The target was the SOUL heme-binding protein from an unclassified Rotaria.

Target sequence: MTSTILGVINNETPSYDVVAKKNGYEIRRYNKLYLAQISYEVPLNTGFLSESGSGFFSLYGYISGYNETQTKMSMTAPVIIQETENDCSIKRTMSFIMSPTKFTSLDQIPIPNDKNIRIVEQTNSFDLACITFNMTMTTEKNAAKEKELREAAHRDEIQLSSNKNDILYFGYNPPYTIPHFKRNDICIPVISQERSSH

Starting minibinder: MNREAYERLLVFFSVVDDETLDRYEFVGELFLEEARALEAQPGEVSEIEAAQRRYARGYAEGHLAAVAEVKRRRA

The predicted pose of the binder on its target:
């Protein structure tokens, strides 16, 4: 581990193209990725923490050797969180990105010993409108940043997914990072702009 | 680790089975190993980096203390 400075990321991150830079956000095009992914339920009012819960500890164990070949893997960034709310709880899905430089095919990726972890191939390239902010994510901050992003995109005539389940929360720092130094993104998929074809 | 974060870990660890709790203990040991490795690096560090190293050590110790407490309650 190297020095911790606000906004500094020392872990491998997936490459992306910046399709557009806007005022206060950017549109990124991500390529295909392999993910180690786990879904779990949390009670309503649990609060949003990217580094907490059984999901993070399970995925961290996987990359640290709890897999069939006992392979240790370097941590990547960001950790990706997606949420679906129902009447009684939140289904949280957490993903670690498998190193794009080390793993170029599914058969290279160690098989998890934890049966709740799945390896997922994200096969489609996709465009995300992303807004960056610091501090520990909270439900309130996330909602405020989502609103800011949607309003800015609307002013720029950029169509974003209206489905709240499509929002991606990126956390770039491990859980032992002082909250004031954490970097986060909220990313929302961009909807195709081919409306003039009909 | 502050008291609120510790109490939250206790809740989290209390609802997992023994095998899972052992895996979480292993993760806490890795956090501690990382914190010690950072503290052992030679060279001058900024006040901010020194604070981050202390925070990381406290987090790792709190994590392991929470595992130990849950194991004690189950005994």
């Amino acid at each position: 581990m190297t020095s911790t400075i606000l906004g500094v990321i020392n872990n491998e991150t997936p490459s992306y193209d910046v399709v557009a830079k806007k005022n206060g956000y950017e549109i990124r095009r991500y390529n295909k990725l392999y993910l180690a992914q786990i879904s779990y339920e949390v009670p309503l009012n649990t609060g949003f923490l990217s580094e907490s819960g059984s999901g993070f500890f399970s995925l961290y164990g996987y990359i640290s050797g709890y897999n069939e070949t006992q392979t240790k893997m370097s941590m990547t960034a960001p950790v990706i969180i997606q949420e679906t709310e129902n009447d009684c709880s939140i289904k949280r899905t957490m993903s670690f990105i498998m190193s794009p430089t080390k793993f170029t095919s599914l058969d290279q990726i160690p098989i998890p010993n934890d049966k709740n972890i799945r390896i997922v191939e994200q096969t489609n390239s996709f465009d995300l409108a992303c807004i960056t902010f610091n501090m520990t994510m909270t439900t309130e901050k996330n909602a405020a940043k989502e609103k800011e992003l949607r309003e800015a995109a609307h002013r720029d005539e950029i169509q974003l997914s209206s489905n709240k389940n499509d929002i991606l929360y990126f956390g770039y720092n491990p859980p032992y990072t002082i909250p004031h130094f954490k970097r986060n993104d909220i990313c929302i998929p961009v909807i195709s702009q081919e409306r003039s074809s009909h | 680790m502050n008291r609120e974060a510790y109490e939250r870990l206790l809740v989290f660890f209390s609802v997992v089975d023994d095998e899972t709790l052992d895996r979480y203990e292993f993760v806490g040991e890795l956090f501690l190993e990382e914190a010690r490795a950072l503290e052992a690096q030679p060279g001058e560090v900024s006040e901010i980096e020194a604070a981050q190293r202390r925070y990381a050590r406290g987090y790792a110790e709190g994590h392991l203390a929470a595992v130990a407490e849950v194991k004690r309650r189950r005994a």

Every structure and every effect on binding described here was a computational prediction, and none was measured.

The first candidate introduced F12T/Y24T/A51N, and predicted binding became far looser. In the starting design, binder F12 on helix 1 lay against target G53, while binder Y24 on helix 2 rested on target F57 and hydrogen-bonded to S58. Binder A51 on helix 3 only grazed target I178. The edited binder could not be placed reliably. Trading two aromatic rings for short threonines probably left the target helix poorly covered, although no single edit could be blamed. The starting design remained the parent.

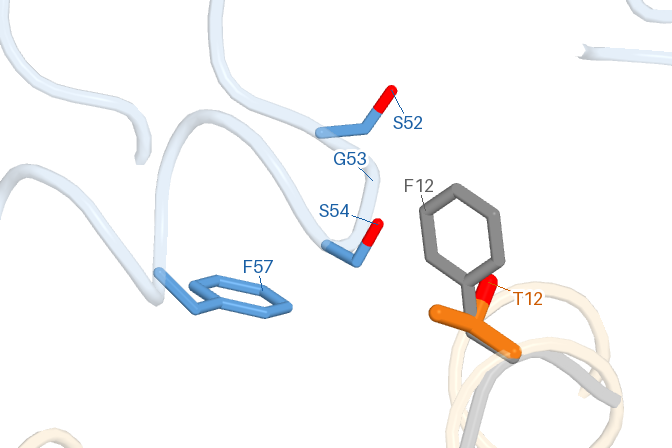
F12T, overlaid on the parent's pose near target S52, G53, S54 and F57, with the old side chain gray, the new one orange and target residues blue. These views use one predicted model apiece and draw its polar contacts as dashes; the text goes by what most predictions agree on, which may be fewer bonds.

The V11I/F12I/L30I candidate was predicted to be better able to bind the target. Binder position 11 made no consistent contact as either residue. At position 12, isoleucine sat against target S54 where phenylalanine had met G53, and I30 kept the leucine's contact with target Y60. A compact hydrophobic side chain may have fitted the target helix more easily, but the gain belonged to the edits as a group. All three were carried forward in the new parent.

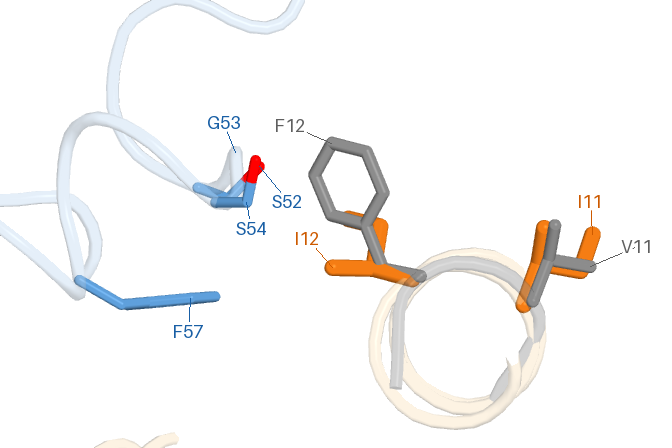
F12I and V11I beside target S52, G53, S54 and F57.

E19G/R23H/Y59E came out as likely to bind far more loosely than the parent. Binder R23 had leaned on target Y66 and formed a salt bridge with D114, while binder E19 had only brushed Y66. On helix 3, binder Y59 had covered target P175 and Y176. No dependable complex emerged after the edits. Histidine is shorter than arginine and mostly uncharged, glutamate is a poor partner for a pair of rings, and glycine tends to destabilize helices, so each edit could have contributed.

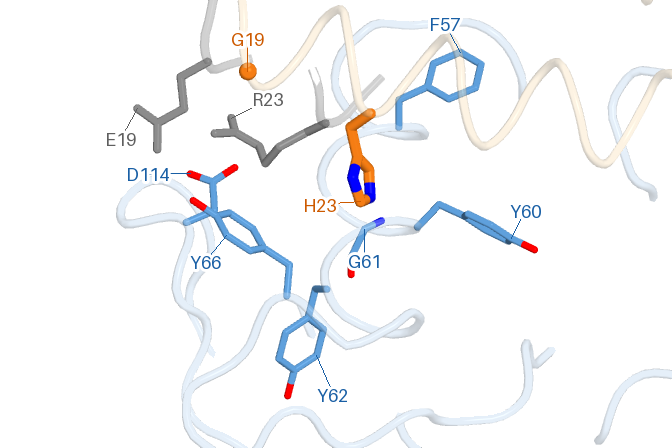
R23H and E19G, with target Y60, Y62, Y66 and D114 among the residues drawn.

Versus the parent, Y24H/I30L/E34M was modelled as binding far worse. Binder Y24 had lain against target S54 and F57, with hydrogen bonds to the S54 backbone and to S58. Binder E34 had hydrogen-bonded to target Y60 and Y176, and binder I30 had touched Y60. The candidate's position on the target was too uncertain to assign new contacts. Since I30L merely restored the starting residue, suspicion fell more on histidine's shorter reach and on the removal of a carboxylate suited to tyrosine hydroxyls.

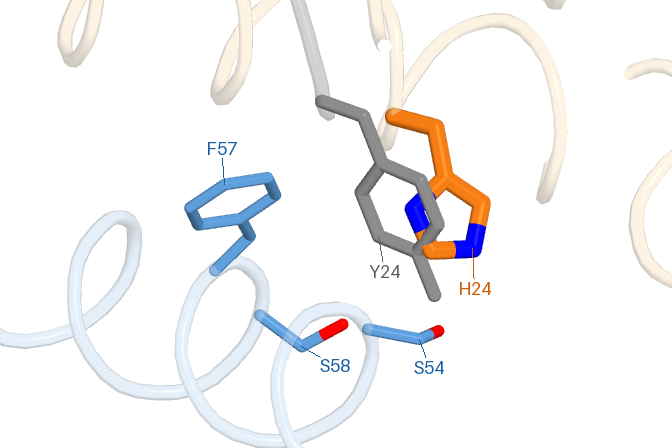
Y24H beside target S54, F57 and S58.

The computed consequence of R8D/F26L/I30V was greatly weakened binding. Binder R8 had rested against target L49 and binder F26 had skimmed target S64, but neither replacement held a steady contact. V30 still reached target Y60. Elsewhere, the salt bridge from binder R23 to target D114 disappeared. That indirect loss may have mattered, though it could not be traced to one edit.

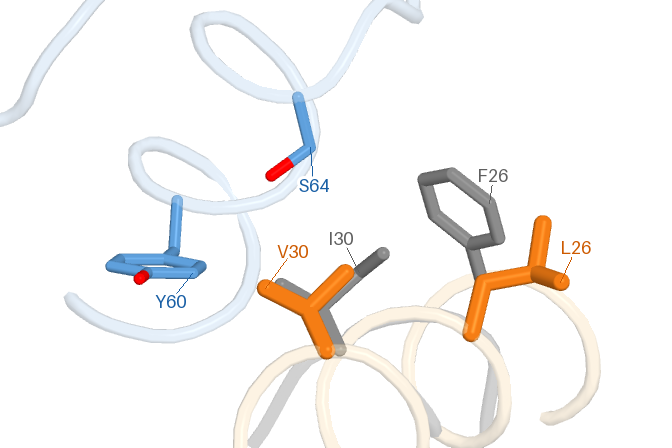
I30V and F26L near target Y60 and S64.

A56R amounted to a predicted improvement. This helix 3 position lay against target Y176 both before and after the edit, so the gain came with no new partner and the contacts alone did not explain it. Arginine may have covered more of the tyrosine, since its long chain and flat, positive end both suit an aromatic ring. A56R joined V11I/F12I/L30I in the new parent.

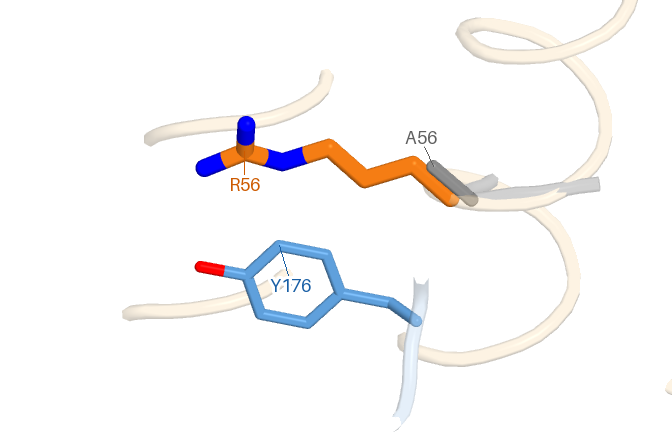
A56R next to target Y176.

When R8D was introduced alone, predicted binding held about steady. In this parent, binder R8 made only glancing contact with target L49, and aspartate did the same. Binder V27 lost its contact with target F57 at no evident cost. Tolerance of a charge reversal suggested that position 8 was peripheral, and that R8D alone was unlikely to explain the earlier loss with F26L/I30V, although the parent had since changed. The edit was not kept.

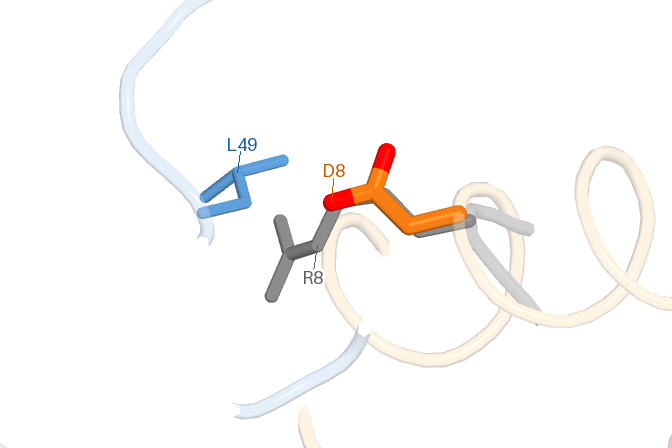
R8D next to target L49.

The I12D/Y24N/I48A candidate was expected to be far less able to bind. Binder D12 hydrogen-bonded to target S54, which isoleucine had simply rested on, and also met target Y40. Binder N24 still touched target S54 and bonded to S58, but lacked the tyrosine's F57 contact and backbone hydrogen bond. Binder position 48 exchanged target F181 for a faint contact with L6.

The whole binder shifted. Its I11 reached target P43, its F13 met target S54, and its D17 formed a salt bridge with target K115, while its L9 and F13 both left target F57. The new contacts apparently did not compensate for uncovering that ring.

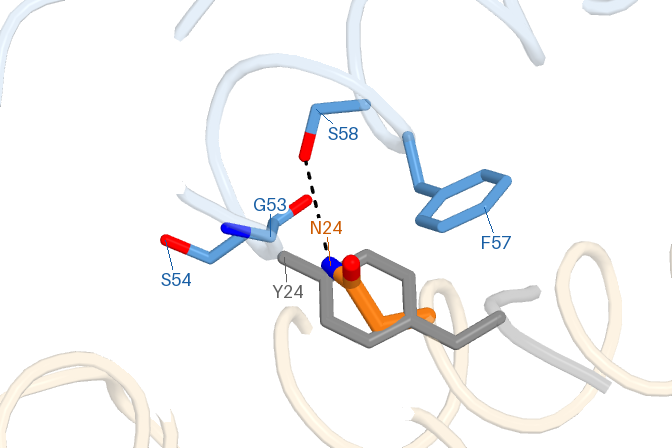
Y24N with target G53, S54, F57 and S58.

E34V/Q52L/Y55I registered as a probably much looser binder than the parent. Binder E34 had hydrogen-bonded to target Y60. Binder Q52 had bonded to the backbone of target Y176 and I178 while touching T177 and I178, and binder Y55 had stretched along the target loop from Y176 to P179. No trustworthy placement was found for the candidate. None of the new side chains could hydrogen-bond, and isoleucine lacked tyrosine's broad face, suggesting that hydrophobicity alone was not enough for this surface.

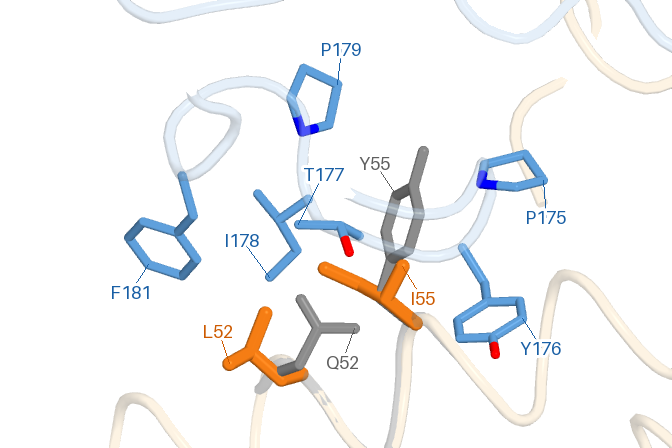
Q52L and Y55I, overlaid on the parent's pose beside target P175 to P179 and F181.

Compared with the parent, Y24N alone bound worse in the prediction. Binder N24 kept a contact with target F57 but lost the tyrosine's contact with S54 and its hydrogen bonds to the S54 backbone and S58. Binder F26 gained a contact with target S64, which did not make up the difference. Asparagine seemed too small to cover the ring and reach the serines at once. The loss was milder than with I12D/Y24N/I48A.

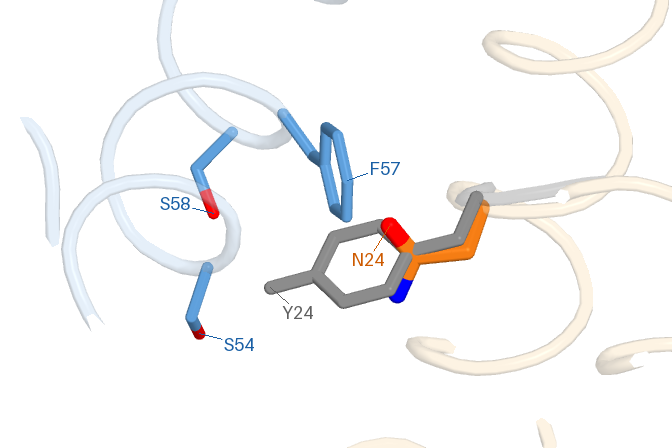
Y24N facing target S54, F57 and S58.

The predicted result of I12D/P42A/I48A was roughly preserved binding. Binder D12 only grazed target G53 and S54, and binder A48 kept just a trace of the isoleucine's contact with target F181. Position 42, in a binder loop, had no lasting contact either way. With Y24 present, close packing at positions 12 and 48 appeared dispensable. The parent was retained.

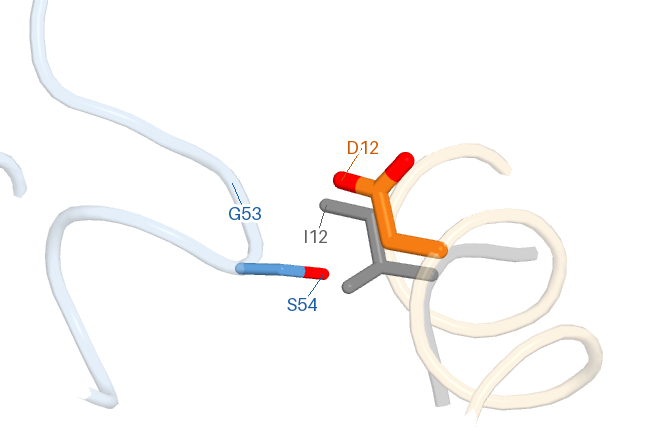
I12D beside target G53 and S54.

On its own, I12D was computed to be an essentially neutral edit. The isoleucine's contact with target S54 again gave way to a light touch on G53 and S54, and binder V27 slipped off target F57. Position 12 therefore did not seem to need a hydrophobic residue, which cautioned against crediting the earlier V11I/F12I/L30I gain to I12 packing. The parent kept its isoleucine.

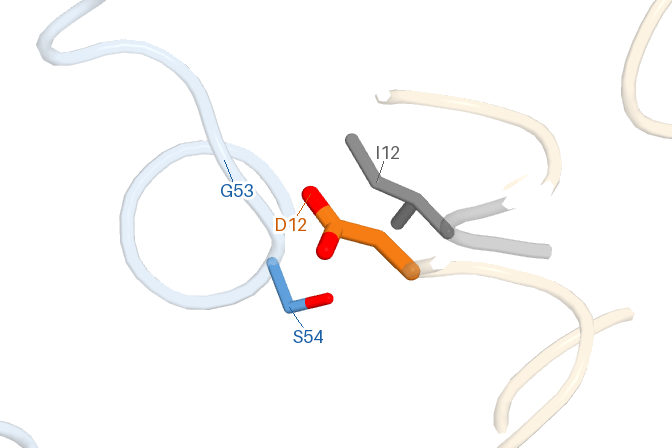
The lone I12D edit near target G53 and S54.

Introducing Y55R gave looser predicted binding. Binder R55 still lay against target Y176 and I178 and added a hydrogen bond to the Y176 backbone, but it gave up the tyrosine's contacts with T177 and P179. Binder Q52 lost its own bond to that backbone, binder F31 left target Y176, and binder V27 left target F57. Arginine seemed to have replaced an existing hydrogen bond while covering less of the loop.

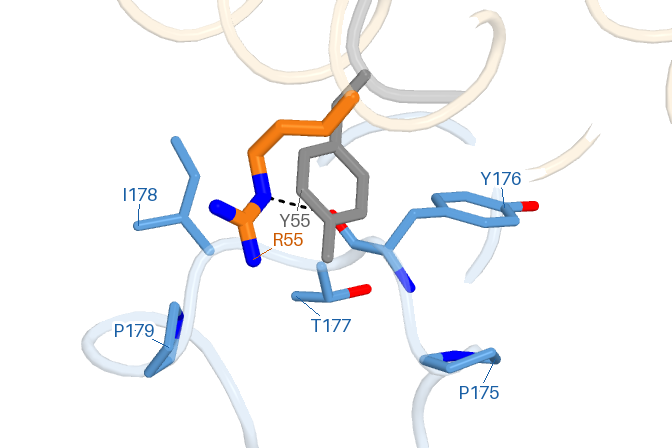
Y55R along target P175, Y176, T177, I178 and P179.

The R8D/Y24N/G43P candidate was predicted to leave the binder less able to hold the target. Binder N24 again kept target F57 while losing S54 and S58. Binder position 8 traded a marginal contact with target L49 for one with S50, and binder loop position 43 had no stable contact before or after. Because the outcome resembled that of Y24N alone, the missing tyrosine was the simplest explanation.

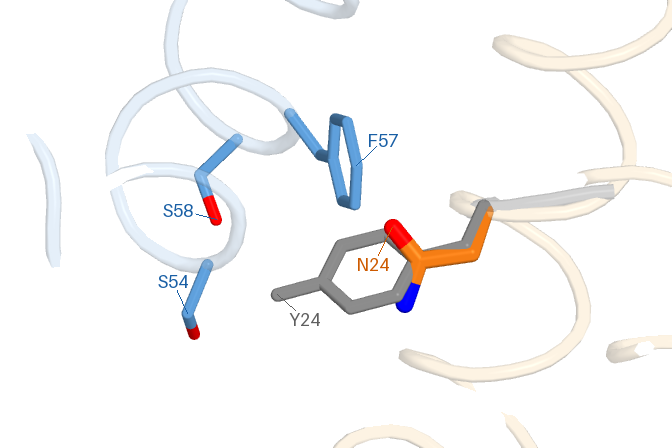
Y24N shown with target S54, F57 and S58.

R23W/I30M/Y55L emerged as likely far looser than the parent. Binder R23 had supplied the contact with target Y66 and the salt bridge to D114, binder Y55 had spanned target Y176 to P179, and binder I30 had only skimmed target Y60 and S64. The candidate yielded no credible arrangement with the target. Removing the charge from one patch and the aromatic ring from another plausibly weakened both, though the edits' shares could not be separated.

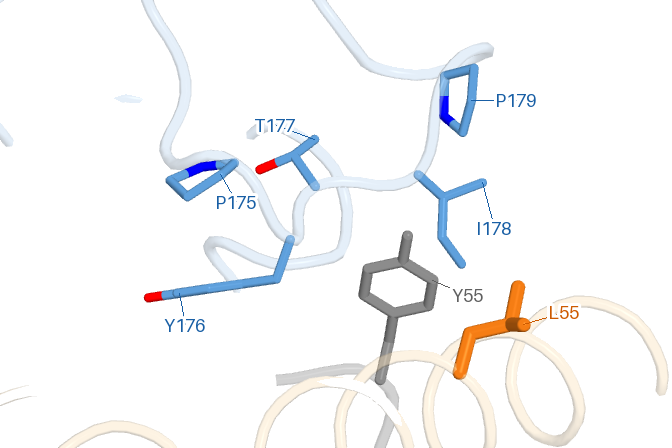
Y55L beside target residues P175 through P179.

Against the parent, I12D/Y59F/H63F was calculated to bind worse. Binder D12 left target S54 and only brushed S52 and G53. Binder F59 kept target P175 and Y176 and added F57, while binder F63 met F57 as histidine had. Binder F26 gained target S64, but binder Y24 lost its hydrogen bond to target S58 and binder V27 lost target F57. Since I12D alone had been neutral, one or both phenylalanines were the likelier cause, perhaps because the polar groups they removed had helped to organize the nearby side chains.

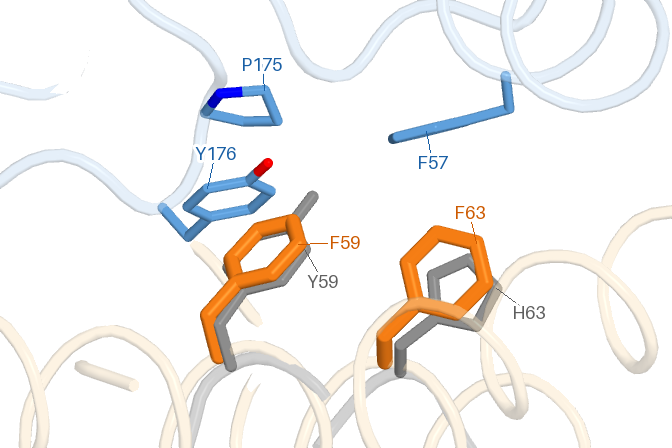
Y59F and H63F near target F57, P175 and Y176.

The best design overall carried V11I/F12I/L30I/A56R. Its interface was modelled with confidence, and it was predicted to bind far better than the starting design.

Final sequence: MNREAYERLLIIFSVVDDETLDRYEFVGEIFLEEARALEAQPGEVSEIEAAQRRYRRGYAEGHLAAVAEVKRRRA

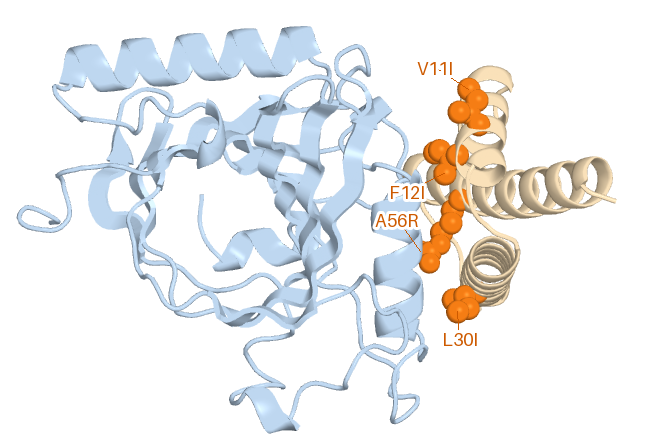
The whole final complex, with the target pale blue, the binder pale orange and side chains that differ from the start as orange spheres.

The predictions favored a binder that covered both the target helix around F57 and Y60 and the target loop from P175 to P179. On the helix, binder L9, F13, V27, F31 and H63 surrounded target F57, and binder Y24 combined aromatic packing with hydrogen bonds to target S54 and S58. On the loop, the clearest preferences were for tyrosine over arginine at binder position 55 and arginine over alanine at 56. Grouped edits gave less direct support for a positive R23 facing target D114, a hydrogen-bond acceptor at E34 facing target Y60, the Q52 amide against the loop backbone, and polar rings at Y59 and H63.

Binder positions 8, 12, 42 and 48 appeared more forgiving, accepting aspartate at the first two and alanine at the others while the main contacts were intact. The predictions disfavored shortening Y24, removing the Y55 ring, and replacing several polar interface residues with hydrophobic ones at once.